Fitting a minibinder to a bacterial archease domain

The site on this bacterial archease domain-containing protein posed a mixed chemical problem. Exposed leucines and phenylalanines lay among acidic side chains on a helix, next to strands and loops that offered backbone groups for hydrogen bonding. A binder had to cover the oily patches without burying charged or polar groups that lacked a partner.

The target sequence was: MEYQFFDDAFTADIGFKATGDTAEDMITAAANATMKVMVDNPEDIAGVVTKRIQLEASSLELALFDLLGELIFYKDAEELLLRVEHVTLSRQGDRVVLTADAVGEEINRQKHRLVVDVKAVTLHCFKVEETPHGCYATVVLDI

The starting binder, 65 residues with two helices, was: SRRRLSPAELRRLQKMYRRQVRRYRKLIEAAEENGEDAEEYRHSLKTYERGLRYIKRRLREHENQ

Modelled complex:
């Protein structure tokens, strides 16, 4: 008799589905969902600092993956909580350029209700789909 | 969104994950030089390292097809 454990079964994760009428709306929703996992009151993040995050990828899926990784990295490297206010996409063939206009502030533990720390975006169940009726993403975060 | 990632997409993800590994290693080094706690950065680093192992496995699976 043998059994095998899988990383997913023993890793602390949280998943969400983000939707939007456009890809830009869906990306904004996914960015905001990622922040909501970390901060229970993300609407109270003041727009004191502005960041323009621009990235280039070979697909919408990889562009979203990279954006969420950048938001997590800013939180770690600069202790900066960012809300994405606007997303612009430019697509030509396999080239996707994503620009996210984000605002935020340094973590203030008396102001911001920090719930869990997000360690990374994972590849587990990571998916983006565009349909005639809208766009969605499935994301699993390591916490 | 495609259900199965191509070898080209996997190699791009590998590059993105390697970048994150480098960045978190630098955060850890800086924190240790300043006598600061690096534990959360180490957790993030381990997650990206697991992702690299997964990507390597997926690339091997494509080589066997």
């Amino acid at each position: 008799m043998e059994y095998q454990f899988f990383d997913d079964a023993f890793t602390a994760d949280i998943g969400f589905k983000a939707t939007g009428d456009t890809a830009e709306d869906m990306i904004t929703a996914a960015a905001n969902a990622t922040m909501k996992v970390m901060v229970d009151n993300p609407e109270d993040i003041a727009g004191v600092v502005t960041k323009r995050i621009q990235l280039e990828a070979s697909s919408l899926e990889l562009a979203l993956f990279d954006l969420l990784g950048e938001l997590i990295f800013y939180k770690d490297a600069e202790e900066l909580l960012l809300r994405v206010e606007h997303v612009t996409l430019s697509r030509q063939g396999d080239r996707v350029v994503l620009t996210a206009d984000a605002v935020g502030e340094e973590i203030n533990r008396q102001k911001h209700r920090l719930v869990v720390d997000v360690k990374a975006v994972t590849l587990h169940c990571f998916k983006v789909e565009e349909t005639p009726h809208g766009c969605y993403a499935t994301v699993v975060l390591d916490i | 969104s495609r259900r199965r990632l191509s070898p080209a997409e996997l190699r791009r993800l590998q590059k993105m994950y390697r970048r994150q590994v480098r960045r978190y290693r630098k955060l850890i080094e800086a924190a240790e030089e300043n006598g600061e706690d690096a534990e959360e950065y180490r957790h993030s680093l381990k997650t990206y390292e697991r992702g690299l192992r997964y990507i390597k496995r997926r690339l091997r699976e494509h080589e066997n097809q």

Every structure and outcome described here came from computation, and none was measured in a laboratory. Each design was made from, and compared with, the best binder up to that point, called the parent.

Design 1. With Y to F at position 24, L to M at position 27 and I to Y at position 55, the binder showed a large predicted loss of affinity relative to the parent. In the parent's first helix, Y24 lay against target F73 and D76 and hydrogen bonded to D76, while L27 touched target F73, D76 and A77. In the second helix, I55 rested on target L123. The variant had no reliable bound structure. Phenylalanine lacks tyrosine's hydroxyl, a plausible cost, but the three substitutions could not be judged separately.

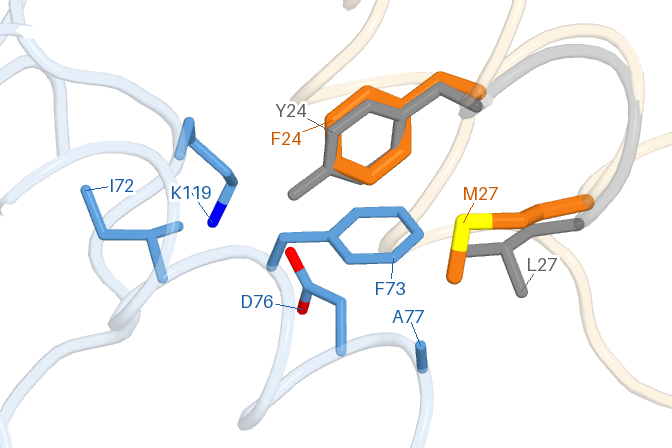
L27M and Y24F, with the variant laid onto the parent's pose, near target F73, D76 and A77; old side chains are gray, new ones orange and target residues blue. Throughout, dashed lines are the polar contacts of just the one model drawn; the description keeps to bonds found in a majority of the models.

Design 2. Changing R to E at position 23 gave a binder predicted to be far weaker. R23, in the first helix, had formed a salt bridge with target E70 and leaned on target F73. With glutamate there, the binder could not be placed with confidence. The substitution both removed an attraction and brought a negative charge toward an acidic surface, so repulsion was a likely contributor.

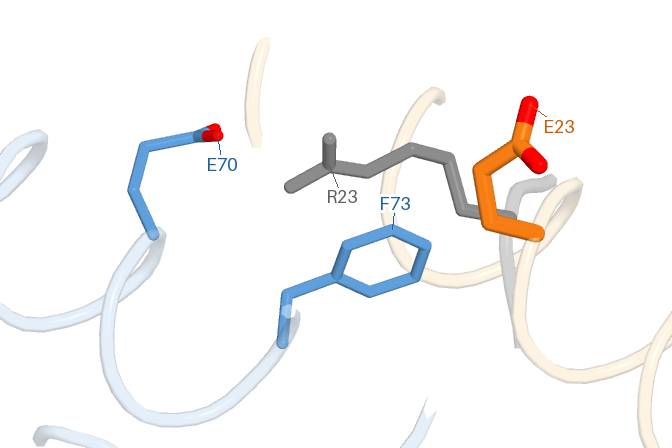
R23E beside target E70 and F73.

Design 3. The binder bearing M to I at position 16 was predicted to engage the target more tightly than the parent. M16, in the first helix, had touched target D66, whereas I16 reached F65 as well. The compact, branched side chain probably fitted better against this aromatic ring. Elsewhere, target D142 lost its salt bridge with binder R50 and gained a hydrogen bond from binder H43. This design became the parent.

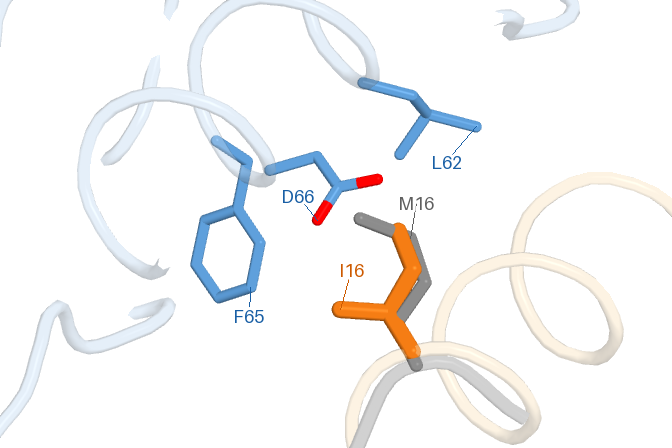
M16I with target L62, F65 and D66.

Design 4. With E to L at position 9, the computed strength of binding fell. E9, in the first helix, had only grazed target L62, and the leucine made fuller contact with it. However, binder R3 lost a salt bridge with target E61, and binder Q20 lost a hydrogen bond to the backbone of target G69. Those losses may have outweighed the local hydrophobic gain, and I16 remained the only substitution kept.

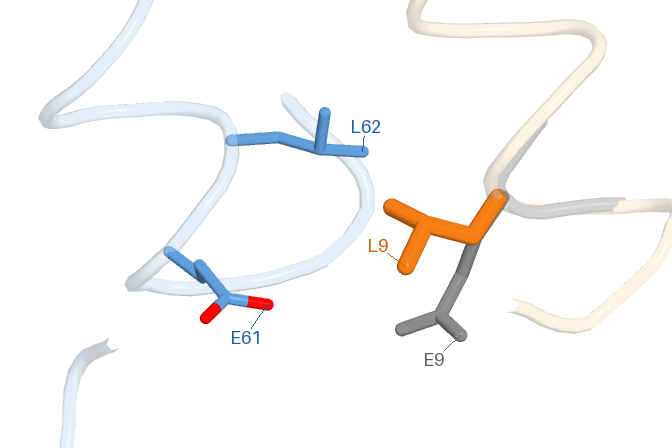
E9L near target E61 and L62.

Design 5. The variant combining S to I at position 1, R to N at position 23 and Y to S at position 24 was expected to bind far less tightly than the parent. S1, at the binder's tip, had made no lasting contact, but R23 and Y24 had both touched target F73 and paired with target E70 and D76, respectively. No dependable complex emerged. The shorter asparagine and serine probably could not span the same distances, although no single substitution could be blamed.

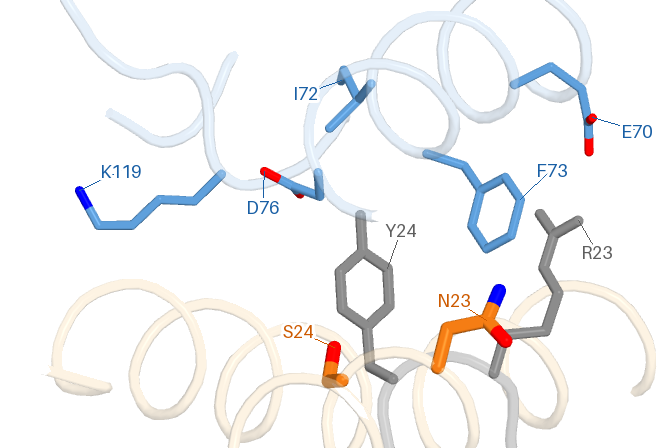
Y24S and R23N near target E70, F73 and D76.

Design 6. Carrying T to L at position 47, the binder showed a steep drop in predicted affinity. T47, in the second helix, had sat against target A120 and D142 and hydrogen bonded to D142. The variant's placement was uncertain. Leucine is bulkier and has no hydroxyl, so it may have crowded the site while depriving the aspartate of a partner.

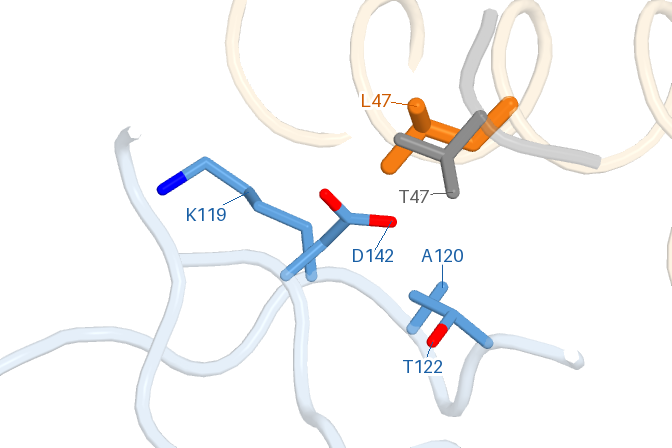
T47L with target K119, A120, T122 and D142.

Design 7. Swapping E to R at position 36 produced a stronger binder in the prediction. Neither side chain, in the loop between the binder's helices, made steady contact with the target, so the contacts did not explain the gain. A more positive binder might suit the acidic site at long range, but that remained conjecture. R36 was carried forward with I16.

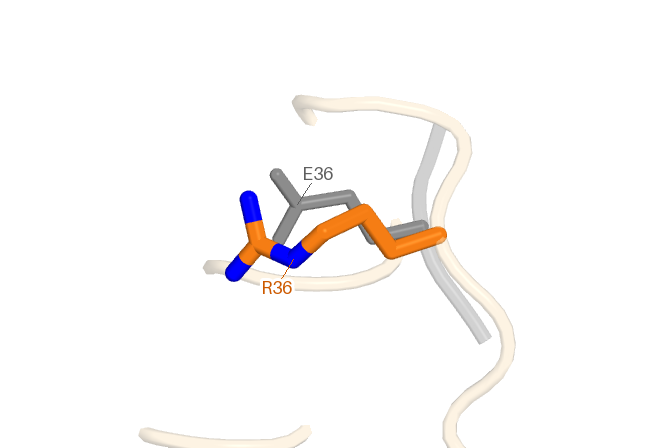
E36R, with no target residue close enough to be drawn.

Design 8. The binder bearing Y to V at position 24 was modelled as holding the target much less tightly than the parent. Tyrosine had supplied a ring against target F73 and a hydroxyl for target D76. Valine offered neither, and no trustworthy bound arrangement was found. This isolated substitution suggested that a small hydrophobic group was inadequate here.

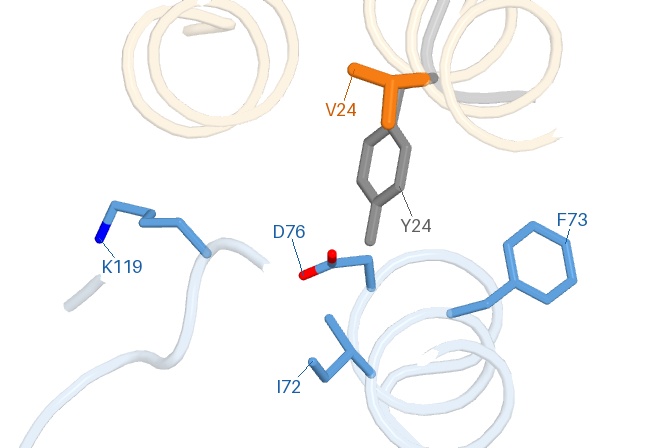
Y24V facing target I72, F73 and D76.

Design 9. For Y to H at position 24, the predicted strength of binding shrank sharply. Again no convincing complex appeared in which to examine the new side chain. Histidine is aromatic and can donate a hydrogen bond, but it is shorter than tyrosine. It probably could not both cover target F73 and reach target D76.

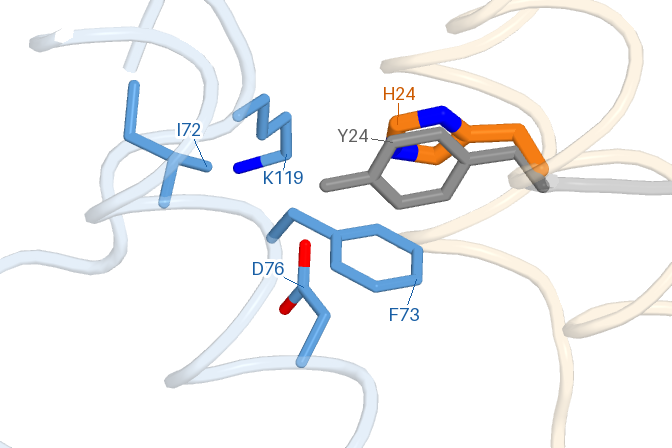
Y24H near target F73, D76 and K119.

Design 10. The variant with K to R at position 46 was expected to bind about as well as the parent. Neither residue at this second-helix position touched the target consistently, and both were positively charged, which fitted the neutral result. The parent kept K46.

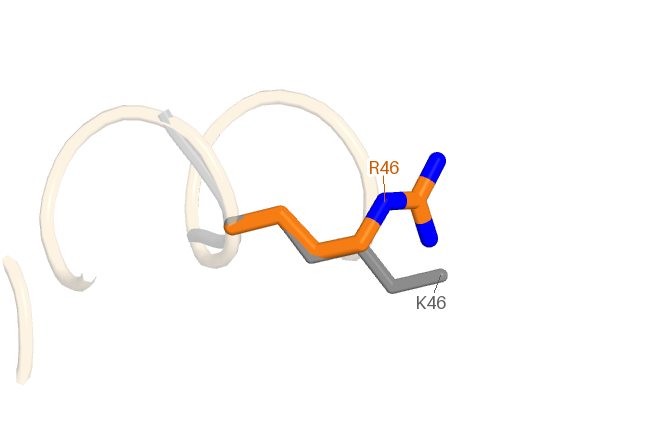
K46R, with no target residue near enough to appear.

Design 11. With Q to F at position 20, the binder showed a predicted gain in affinity over the parent. Q20, in the first helix, had only brushed target G69 and F73, while F20 settled against G69, E70 and F73. Glycine has no side chain and leaves a hollow on a helix surface, which the ring probably covered while meeting the neighboring phenylalanine. F20 joined I16 and R36 in the parent.

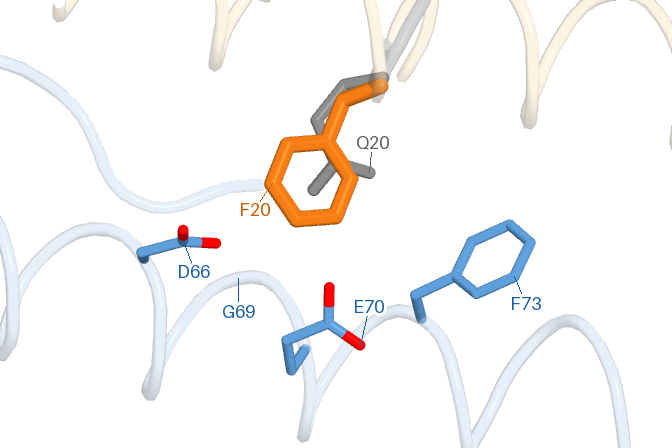
Q20F with target D66, G69, E70 and F73.

Design 12. Replacing Y with W at position 24 left the binder far weaker by prediction. W24 still lay against target F73 and D76, but the hydrogen bond to D76 was gone. Binder F20 also lost contact with target F73, and binder E40 no longer packed against target K119. The larger ring apparently disturbed its neighbors. Together with valine and histidine, it suggested that this position needed tyrosine's particular shape and hydroxyl placement.

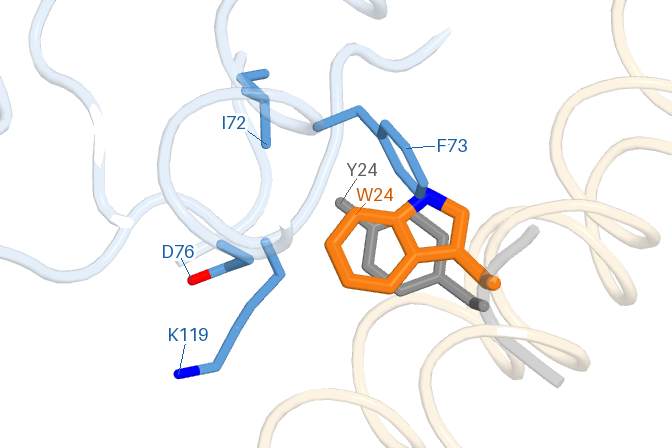
Y24W among target I72, F73, D76 and K119.

Design 13. The binder bearing L to I at position 27 was predicted to engage the target about as tightly as the parent. I27 touched the same target residues as leucine, F73, D76 and A77, although binder E40 stopped packing against target K119. Either isomer seemed able to cover this patch, and L27 was retained.

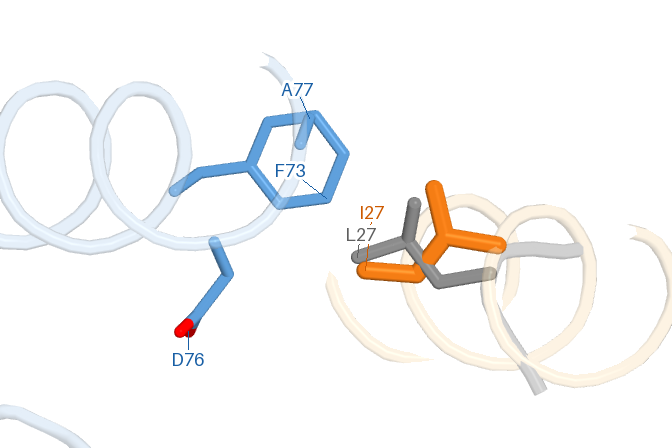
L27I against target F73, D76 and A77.

Design 14. With R to Y at position 2, L to Y at position 5 and E to G at position 40, the computed strength of binding grew. In the binder's N-terminal loop, R2 had lacked a steady contact, whereas Y2 rested on target L123 and H124. L5 had skimmed target E61, and Y5 lightly touched E61, L123 and F126. Binder S1 gained backbone hydrogen bonds with target H124 and C125. In the second helix, G40 only grazed target K119, giving up E40's salt bridge with it but also removing a negative charge near target D117. An anchored terminus and reduced repulsion could each have helped, but their effects were not separated. All three substitutions were kept.

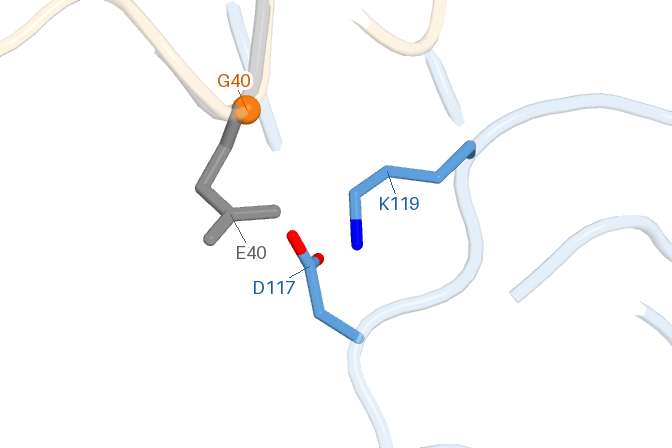
E40G near target D117 and K119.

Design 15. The variant with R to T at position 12 was expected to match the parent in binding. R12, in the first helix, had lain along target S58 and L62. T12 kept L62, touched A57 and hydrogen bonded to S58, while binder E9 moved into contact with L62. The new contacts seemingly just made up for the lost arginine, and R12 stayed.

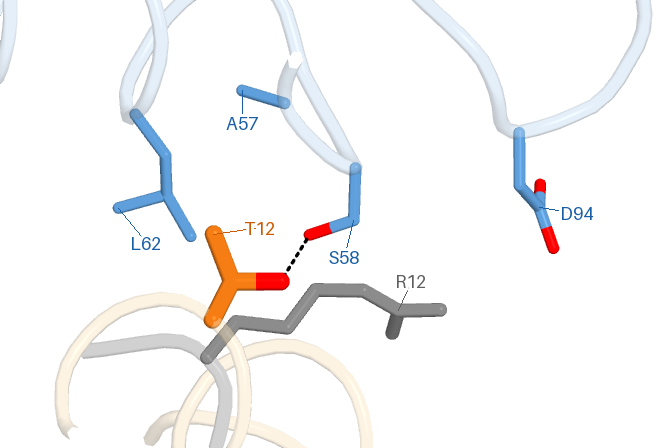
R12T with target A57, S58, L62 and D94.

Design 16. Carrying R to G at position 23, the binder showed essentially no change in predicted affinity. The salt bridge with target E70 disappeared and contact with target F73 became slight, while binder Y5 pressed more closely on target L123. The bridge was thus dispensable in this parent, perhaps because binder F20 now covered E70 and F73. This suggested that the glutamate in design 2 had done harm through its charge, although the parents differed. R23 was retained.

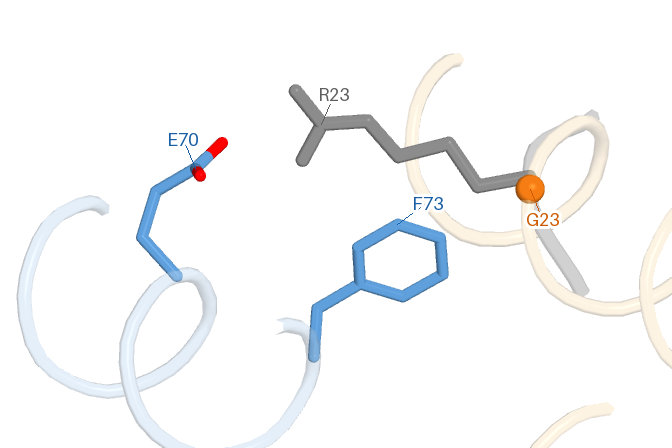
R23G beside target E70 and F73.

The best binder overall was design 14, which carried Y2, Y5, I16, F20, R36 and G40. It was predicted to bind far better than the starting binder, with a confidently modelled interface.

Its sequence was: SYRRYSPAELRRLQKIYRRFVRRYRKLIEAAEENGRDAEGYRHSLKTYERGLRYIKRRLREHENQ

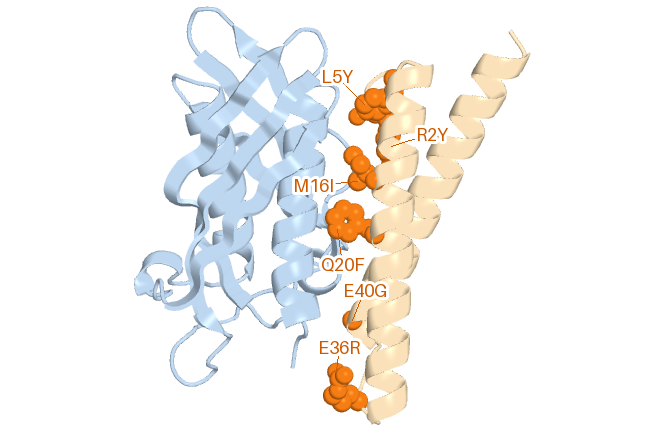
The final complex, with the target pale blue, the binder pale orange and the side chains that differ from the start as orange spheres.

For this target, the predictions favored a hydrophobic stripe along the binder's first helix: isoleucine at 16 against target F65, phenylalanine at 20 over target G69 and F73, and leucine or isoleucine at 27. L13 and Y17 also covered target F65 and L123, but were never varied. The most sensitive binder residues were Y24 and T47, whose hydroxyls met target D76 and D142. The predictions also favored R36 and, as a group, Y2, Y5 and G40, and they tolerated threonine at 12, glycine at 23 and arginine at 46. They argued against replacing Y24, putting leucine at 9 or 47, or placing an acid at 23 opposite target E70.